The target is a rat (Rattus norvegicus) S100 calcium-binding protein: MAQNLTSTEQEIMELLMILQEFSVKKIDKLDVQEVKRLFREELPNFLKAMDEATKNKILNDKGKEMPFDEIWDMIGRMALEYRKKNSNALKD

The starting antibody Fv, numbered sequentially along each chain (prefixes H: and L:, with target residues unprefixed), is: VH: QVQLVQSGAEVKKPGASVKVSCKVSGYSITGLDTHWVRQAPGKGLEWMGGFFPYYDVAIYAQKFQGRVTMTEDTSTDTAYMELSSLRSEDTAVYYCATRDISQKGGGRLDPWGRGTLVTVSS VL: QSALTQPPSASGSPGQSVTISCTGTSSDVRLLRYVSWYQQHPGKAPKLMIYEVSKRASGVPDRFSGSKSGNTASLTVSGLQAEDEADYYCSSSTPSGSRVVFGTGTKVTVL

This is the structural model for those sequences.
Amino acid sequence: MAQNLTSTEQEIMELLMILQEFSVKKIDKLDVQEVKRLFREELPNFLKAMDEATKNKILNDKGKEMPFDEIWDMIGRMALEYRKKNSNALKD
Amino acid sequence: QVQLVQSGAEVKKPGASVKVSCKVSGYSITGLDTHWVRQAPGKGLEWMGGFFPYYDVAIYAQKFQGRVTMTEDTSTDTAYMELSSLRSEDTAVYYCATRDISQKGGGRLDPWGRGTLVTVSS
Amino acid sequence: QSALTQPPSASGSPGQSVTISCTGTSSDVRLLRYVSWYQQHPGKAPKLMIYEVSKRASGVPDRFSGSKSGNTASLTVSGLQAEDEADYYCSSSTPSGSRVVFGTGTKVTVL
């Protein structure tokens, strides 16, 4: 029987469902190529805000599989970095 | 080949509830995302929500949050949509439509059931 | 406030082409990423024609084609035939299908 989720919980589940949609065969993880495609297709503005050295370090580790908790942490950091850029612009 | 057989037409009074069924044959319902879409007479299609068995979760359109429940019975391969607190504007044909989970990419609903007319009249 | 706007009607003579637009509002962040088109004859359930903007569903003839530019998706029906007279709906969805919105619908008449 399906759970009665709050609207916020539903939005979070929708994000998890998007992550899983980018996996070809894996459960709760993506390889680096799948993560690259996810970021380019769904999070291009967040990706653009990432520091190039951090971006290259994370996204050039070929053969690595990234579990969803690691991807989730990365998305959270990307969102905060994006906000920091826009918040600084608004202060001026 | 997936086939969807929906329950028959219903007439309800305002304030009542209706539960429409959608029996899946030719495939396991656990391999399908089942969506519910309604269409008022002479009007367009309106997405109500869906059940996603891989996640064991129902996701509802905001308009129906709190009034709709979507469930499945895997032993009979049957999906259900229950809409409560019915009003005259809920008069519509209610469709079930599916997406095969093995086919990546959202928004591809095929096949559809034939629809269930629900009439709400005082 | 998610809506996809289509013209209410379109028409053409047999053998001609008809193009139906499907335009989203700029406020919908999930706009037109996964666009599908459905055909509905009177009294019948909708039938999937096009998915992922331009991919034809199984058994759909190649005279049905889809495209997108900016905030507008388009369905073109070339070589119009009498059986193409129907209502047509676009839809947009999230990658997983956890949100779906339908267009307002277009009645196509073959003259």
């Amino acid at each position: 029987m399906a759970q009665n989720l709050t609207s916020t919980e539903q939005e979070i589940m929708e994000l998890l469902m998007i992550l899983q949609e980018f996996s070809v065969k894996k459960i709760d993880k993506l390889d680096v190529q799948e993560v690259k495609r996810l970021f380019r297709e769904e999070l291009p503005n967040f990706l653009k805000a990432m520091d190039e050295a951090t971006k290259n370090k994370i996204l050039n580790d070929k053969g690595k599989e990234m579990p969803f908790d690691e991807i989730w942490d990365m998305i959270g950091r990307m969102a905060l970095e994006y906000r920091k850029k826009n918040s600084n612009a608004l202060k001026d | 080949q997936v086939q969807l057989v929906q329950s028959g037409a219903e007439v309800k009074k305002p304030g009542a509830s209706v539960k429409v069924s959608c029996k899946v044959s030719g495939y396991s319902i656990t391999g399908l995302d089942t969506h519910w879409v309604r269409q008022a007479p002479g009007k367009g299609l309106e997405w109500m929500g869906g059940f996603f068995p891989y996640y064991d979760v129902a996701i509802y359109a905001q308009k129906f949050q709190g009034r709709v429940t979507m469930t499945e019975d895997t032993s009979t391969d049957t999906a259900y949509m229950e809409l409560s607190s019915l009003r005259s504007e809920d008069t519509a044909v209610y469709y079930c439509a599916t997406r095969d989970i093995s086919q990546k990419g959202g928004g591809r609903l095929d096949p559809w059931g034939r629809g269930t007319l629900v009439t709400v009249s005082s | 406030q998610s809506a996809l706007t289509q013209p209410p009607s379109a028409s053409g003579s047999p053998g001609q082409s008809v193009t139906i637009s499907c335009t989203g509002t700029s406020s919908d962040v999930r706009l037109l990423r996964y666009v599908s088109w459905y055909q509905q004859h009177p009294g019948k359930a909708p039938k999937l024609m096009i998915y992922e903007v331009s991919k034809r569903a199984s058994g759909v003839p190649d005279r049905f084609s889809g495209s997108k530019s900016g905030n507008t998706a388009s369905l073109t029906v070339s070589g119009l035939q009498a059986e193409d007279e129907a209502d047509y709906y676009c839809s947009s969805s999230t990658p997983s299908g956890s949100r779906v919105v339908f267009g307002t619908g277009t009645k196509v008449t073959v003259l």

All structures and shifts in binding are computational predictions, unconfirmed by measurement.

The first candidate is H:Phe51Tyr/H:Gly105Asp. In the parent sequence, H:Phe51 in CDR-H2 rests against Ala2, and the backbone of H:Gly105 in CDR-H3 hydrogen-bonds to Glu21. Introduced into this binder, the pair is predicted to be neutral for binding and is not kept. The tyrosine still meets Ala2, while the aspartate makes no lasting contact. New packing of L:Ser96 against Glu21 may offset the lost bond.

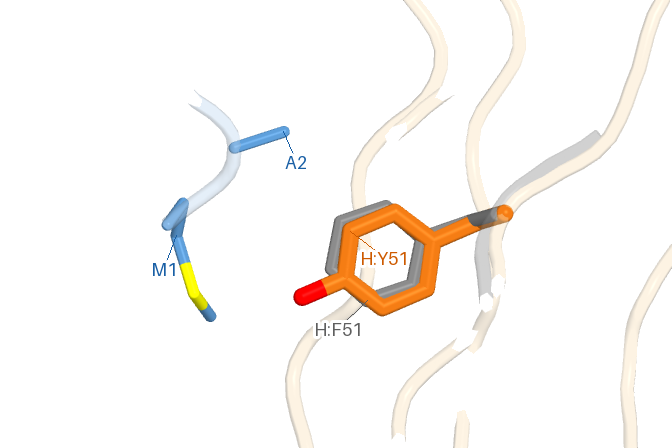
H:Phe51Tyr beside Met1 and Ala2, with the old side chain gray, the new one orange and target residues blue. The close-ups each come from a single predicted structure, whose polar contacts are dashed; a bond that most other predictions lack is treated as absent in the text.

H:Tyr55Met replaces a CDR-H2 ring that lies against Met17 and Gln20. The change is computed to be neutral for binding, so tyrosine stays. Methionine keeps both contacts and reaches Leu16, although H:Val57 loses Leu5 and L:Pro95 loses Glu42. A flexible hydrophobic chain can apparently stand in for the ring.

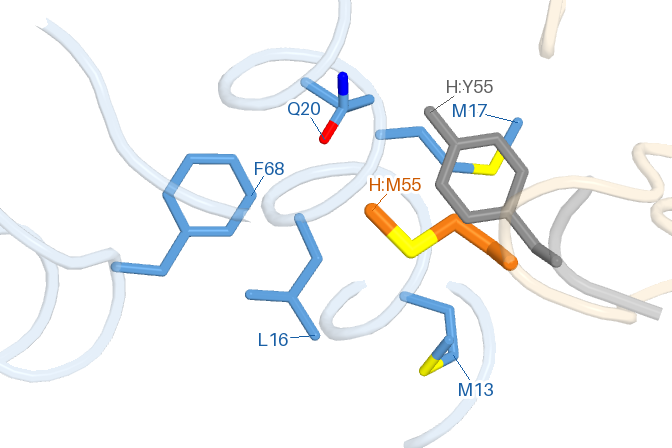
H:Tyr55Met with Met13, Leu16, Met17 and Gln20.

H:Phe51Leu/H:Ile59Phe/L:Ser96Leu alters CDR-H2 and CDR-L3. H:Phe51 touches Ala2, H:Ile59 spans Gln10, Glu14 and Met17, and L:Ser96 also meets Met17. The combination is predicted to disfavor complex formation strongly and is dropped. No reliable bound structure emerges. Larger side chains may crowd the helix around Met17, but no single change can be blamed.

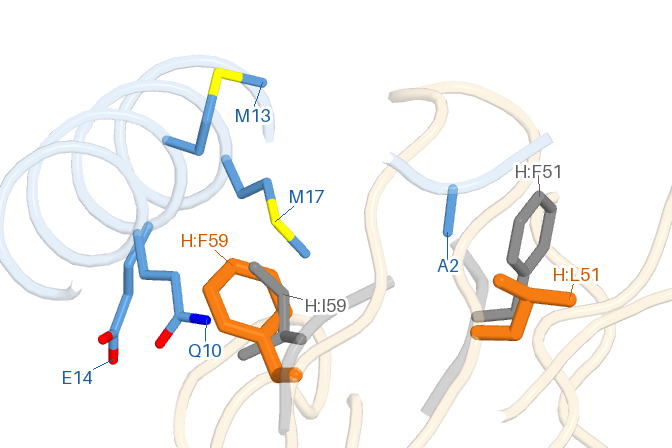
H:Ile59Phe and H:Phe51Leu with Ala2, Gln10, Glu14 and Met17.

H:Ile59Asn/H:Gln103Tyr/L:Ser98Lys replaces the same isoleucine, a CDR-H3 glutamine that grazes Glu21, and a CDR-L3 serine that hydrogen-bonds to Glu14 and lies against it and Met17. Introducing these changes is expected to lower binding sharply, and the parent sequence stands. The complex cannot be modelled with confidence. Lost hydrophobic packing at H:59 and excess bulk at L:98 are both plausible causes.

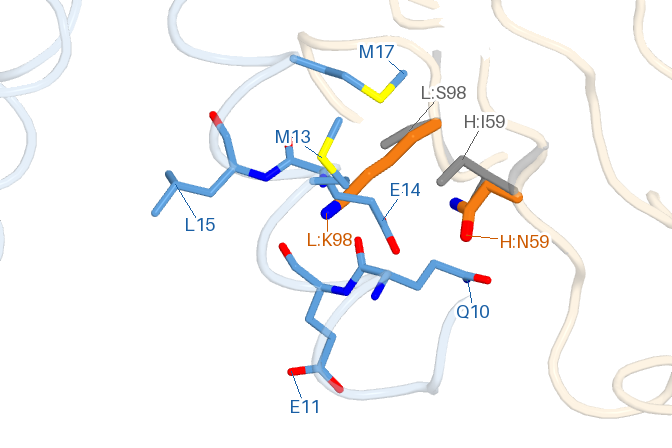
L:Ser98Lys and H:Ile59Asn, superimposed on the parent pose, with Gln10, Glu14 and Met17.

H:Phe52Met exchanges another CDR-H2 ring that contacts Met17. In this binder, it is modelled as a neutral change for binding and is not adopted. Methionine preserves the contact, suggesting that aromaticity is dispensable here. H:Tyr55 and H:Val57 gain packing around Met13, while L:Ser98 and L:Arg99 lose theirs against Glu14.

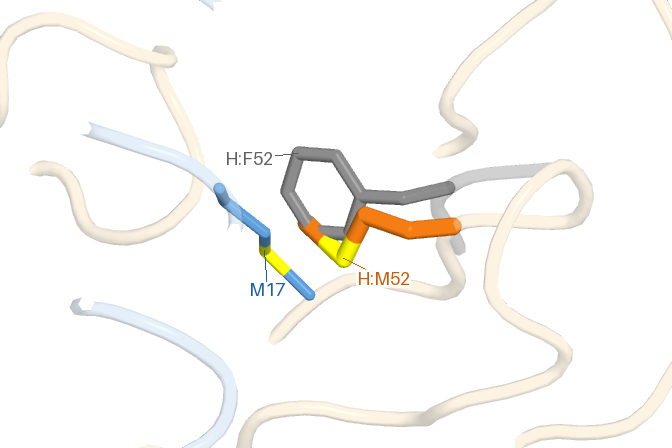
H:Phe52Met beside Met17.

L:Ser98Tyr places a large ring where serine contacts Glu14 and Met17. The change hurts predicted binding and is discarded. With no dependable model of the complex, the reason is uncertain, but there may be too little room between this loop and the target helix.

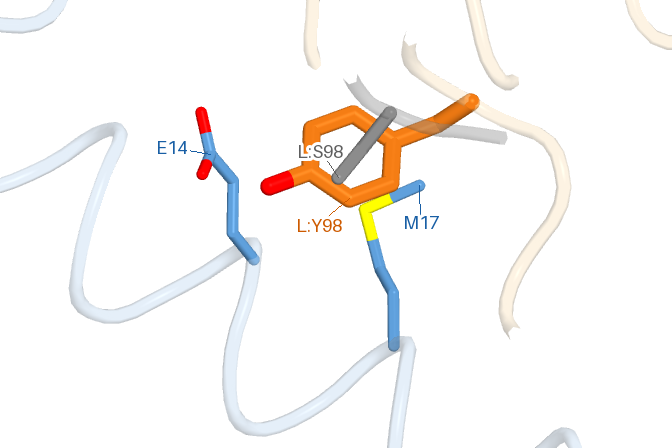
L:Ser98Tyr with Glu14 and Met17.

L:Ser96Asp adds a negative charge at a CDR-L3 position that touches Met17. By the prediction, it likely disfavors complex formation, and serine is retained. The binder cannot be placed reliably. Repulsion from nearby Glu14 and Glu21 is a reasonable inference.

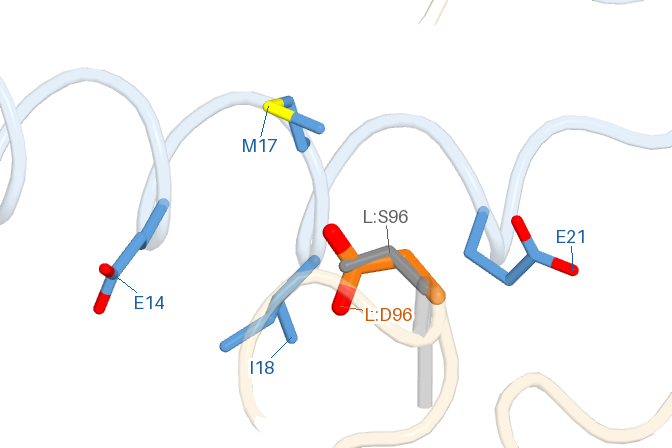
L:Ser96Asp with Glu14, Met17, Ile18 and Glu21.

The next candidate is H:Tyr54Ile/H:Tyr55Lys/L:Arg33Pro. H:Tyr54 only brushes Gln20 and Ile27, H:Tyr55 covers Met17 and Gln20, and L:Arg33 in CDR-L1 forms a salt bridge with Glu42. Introducing the set is predicted to lower binding greatly, so it is rejected. No trustworthy pose is available to separate the effects. Lysine brings charge to a hydrophobic patch, while proline cannot form the salt bridge and may distort its loop.

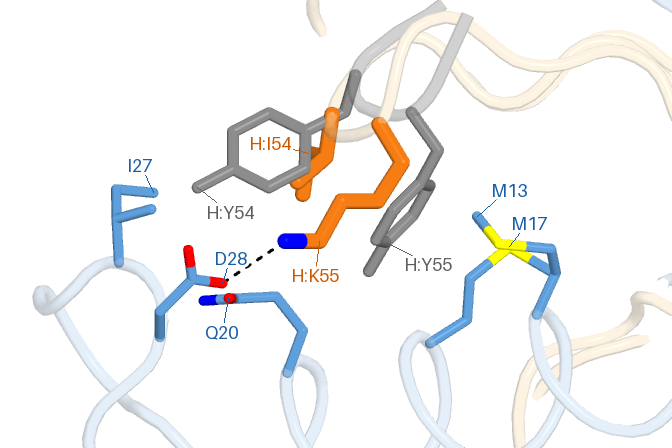
H:Tyr55Lys and H:Tyr54Ile with Met13, Met17, Gln20 and Ile27.

L:Ser98Gly removes the side chain that hydrogen-bonds to Glu14 and touches Met17. Introduced into this binder, it is a predicted improvement for binding and enters the parent sequence. Glycine itself only skims Met17, but H:Val57 now reaches Met13 and the framework residue H:Gln65 hydrogen-bonds to Gln10. Less bulk or greater backbone freedom may let the heavy chain settle against the helix, outweighing the lost bond.

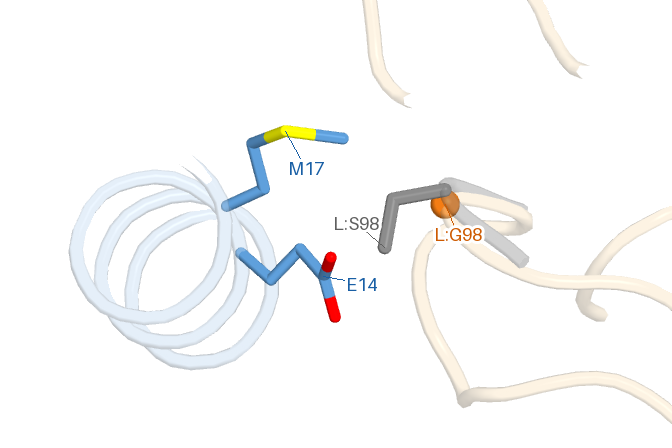
L:Ser98Gly with Glu14 and Met17.

H:Asp56Pro/H:Lys104His/L:Thr94Arg involves CDR-H2, CDR-H3 and CDR-L3. H:Asp56 grazes Ala2 and Gln3, H:Lys104 hydrogen-bonds to the backbone of Glu21 and Ser23, and L:Thr94 has no stable partner on the target. The combined change helps computed binding and is carried forward. Proline rests on Ala2, histidine makes no persistent contact, and arginine lies along Ile18 and Glu21 while forming salt bridges with Glu21 and Glu42. L:Ser96 gains a hydrogen bond to Glu21, although H:Tyr60 loses its backbone bond to Gln10. Charge pairing with the acidic patch is an attractive explanation, but the arginine is not tested alone.

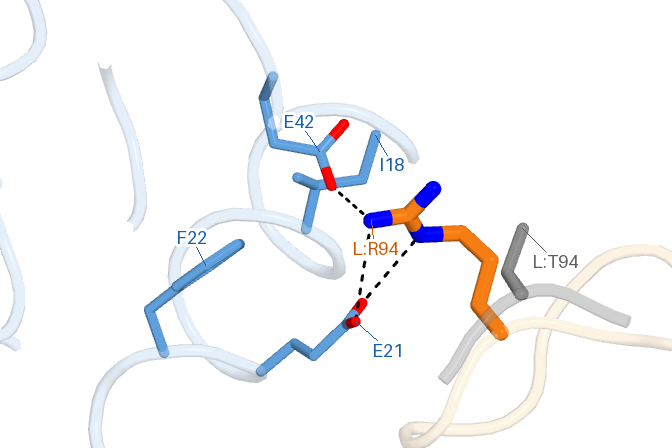
L:Thr94Arg with Ile18, Glu21, Phe22 and Glu42, the earlier binder superimposed on the candidate's pose.

H:Ile59Asn/L:Arg33Ser/L:Gly98Asp follows. In the updated parent sequence, H:Ile59 contacts Gln10 and Glu14, L:Arg33 pairs with Glu41 and Glu42, and L:Gly98 lightly touches Met17. These changes are predicted to disfavor complex formation markedly and are not kept. The binder shifts, with the asparagine scarcely reaching the target and the serine disengaged. The aspartate meets Met17 but sits near the like charge of Glu14. Lost packing, lost salt bridges and repulsion may all contribute.

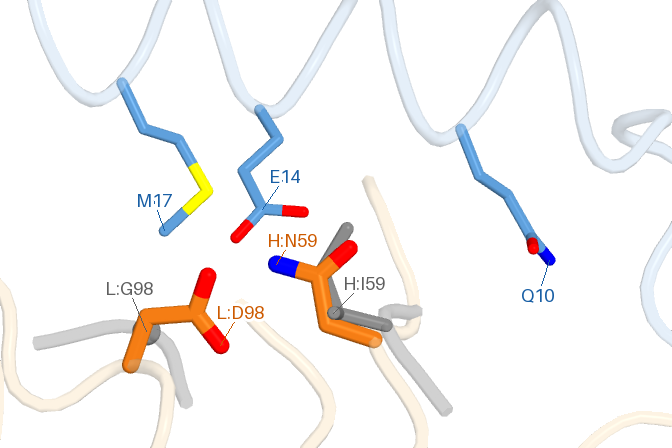
H:Ile59Asn and L:Gly98Asp with Gln10, Glu14 and Met17.

H:Tyr55Ile substitutes the ring that now lies on Met13 and Met17. Introducing it is expected to lower binding, so tyrosine remains. Isoleucine touches both methionines, but the pose moves: H:Tyr54 engages Met17, Gln20 and Asp28, while packing is lost between H:Tyr60 and Gln10 and between L:Arg94 and Glu21. Since methionine is tolerated in the earlier background, the short, branched shape of isoleucine may be the problem.

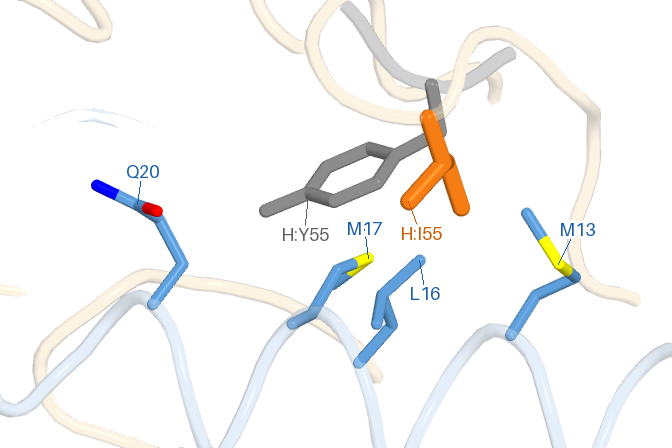
H:Tyr55Ile with Met13, Leu16, Met17 and Gln20.

H:Ile59Lys/L:Pro95Lys puts positive charges where isoleucine contacts Gln10 and Glu14 and where a CDR-L3 proline contacts Glu21. In this binder, the pair is a large predicted setback for binding and is dropped. No convincing complex is obtained. Nearby glutamates apparently do not guarantee that lysine will fit, perhaps because packing or loop shape matters more here.

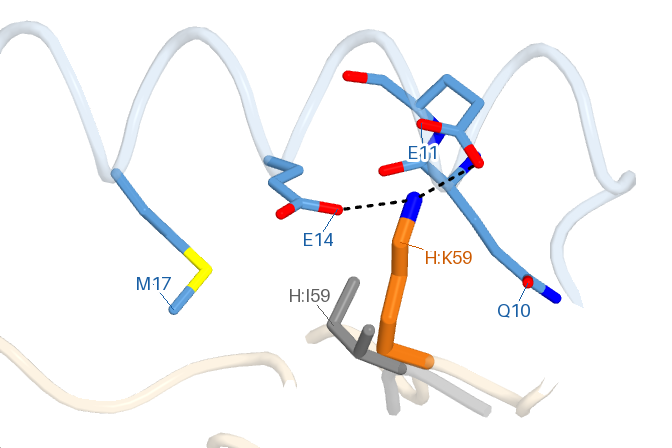
H:Ile59Lys with Gln10, Glu11, Glu14 and Met17.

L:Arg30Ser/L:Arg33Ile removes two CDR-L1 arginines, the former paired with Glu42 and the latter with Glu41 and Glu42. The change hurts modelled binding, leaving the parent sequence in place. Neither replacement holds on to the target. H:Ile59 gains Met17, but the hydrogen bonds from H:Gln65 to Gln10 and from L:Ser96 to Glu21 disappear. Losing the attraction to the acidic patch probably loosens the wider interface.

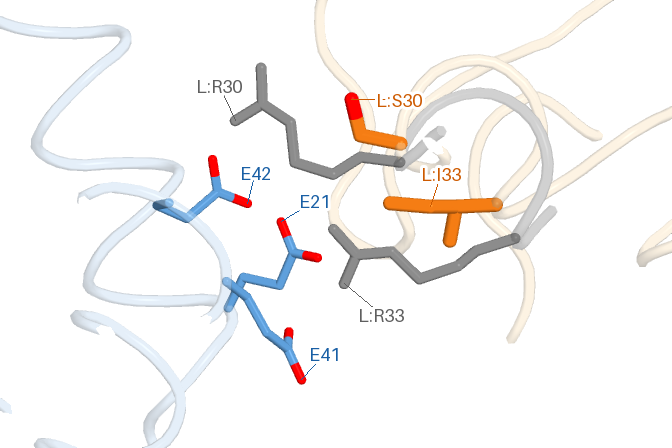
L:Arg33Ile and L:Arg30Ser with Glu21, Glu41 and Glu42.

L:Arg30Ser/L:Pro95Ser again removes the arginine paired with Glu42, this time along with the proline that rests on Glu21. The pair is predicted to favor complex formation and joins the parent sequence. L:Ser30 only grazes Glu41 and Glu42, while L:Ser95 contacts Met17 and Glu21. L:Arg33 gains packing against Phe22, L:Tyr34 hydrogen-bonds to Glu21 as L:Arg94 releases it, and H:Tyr60 recovers its backbone bond to Gln10. A more pliable CDR-L3 may permit this rearrangement. L:Arg30 appears dispensable in this setting, which suggests that losing L:Arg33 matters more in the preceding candidate.

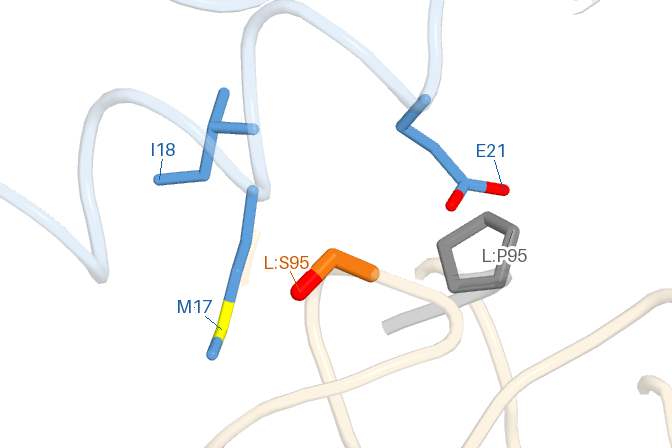
L:Pro95Ser with Met17, Ile18 and Glu21.

H:Gly107Ala/L:Gly98Asn/L:Val100Ala changes L:Gly98, which skims Met17, and two residues in CDR-H3 and CDR-L3 that lack stable target contacts. Introducing them is predicted to lower binding, and they are not retained. Asparagine hydrogen-bonds to Glu14 and lies against it and Met17, and H:His104 engages Glu21. However, H:Tyr60 and H:Gln65 lose their bonds to Gln10, and L:Arg33 leaves Phe22. This fits the idea that a side chain at L:98 gains local contacts at the expense of others, although the alanines may contribute.

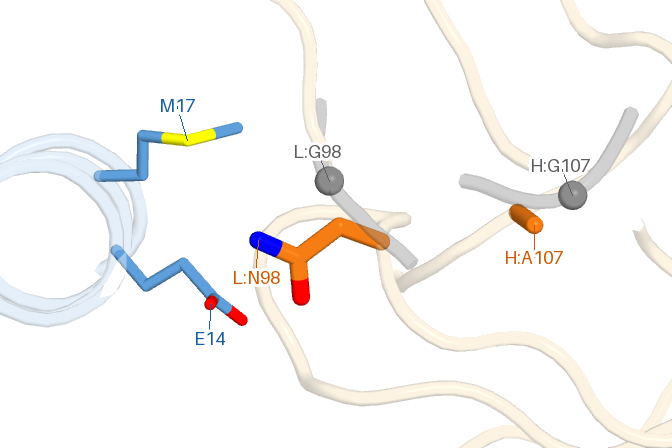
L:Gly98Asn and H:Gly107Ala with Glu14 and Met17.

The best design overall carries H:Asp56Pro/H:Lys104His/L:Arg30Ser/L:Thr94Arg/L:Pro95Ser/L:Ser98Gly. Its predicted binding is far better than that of the starting Fv, and its interface is modelled with moderate confidence. Its sequence is: VH: QVQLVQSGAEVKKPGASVKVSCKVSGYSITGLDTHWVRQAPGKGLEWMGGFFPYYPVAIYAQKFQGRVTMTEDTSTDTAYMELSSLRSEDTAVYYCATRDISQHGGGRLDPWGRGTLVTVSS VL: QSALTQPPSASGSPGQSVTISCTGTSSDVSLLRYVSWYQQHPGKAPKLMIYEVSKRASGVPDRFSGSKSGNTASLTVSGLQAEDEADYYCSSSRSSGGRVVFGTGTKVTVL

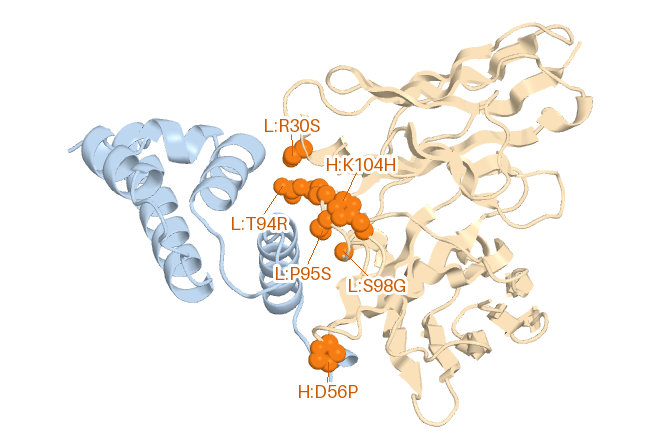
The whole final complex, with the target pale blue, the binder pale orange and side chains that differ from the start as orange spheres.

The predictions favor a binder that covers the target helix around Met13 and Met17 with hydrophobic CDR-H2 side chains: phenylalanine or methionine at H:52, tyrosine or methionine at H:55, and the retained H:Val57 and H:Ile59. H:Phe51 meets Ala2, and the framework residues H:Tyr60 and H:Gln65 hydrogen-bond to Gln10. The light chain complements the surrounding acids, with L:Arg33 at Glu41 and Glu42, L:Arg94 at Glu42, L:Arg99 at Glu14, and hydrogen bonds from L:Tyr34 and L:Ser96 to Glu21. Where CDR-L3 approaches the helix, small residues are favored, namely serine at L:95 and L:96 and glycine at L:98.

Single changes argue against bulk at L:98, negative charge at L:96 and isoleucine at H:55. Replacing H:Ile59 or L:Arg33 also accompanies weaker predicted binding every time, although that evidence comes only from combined changes.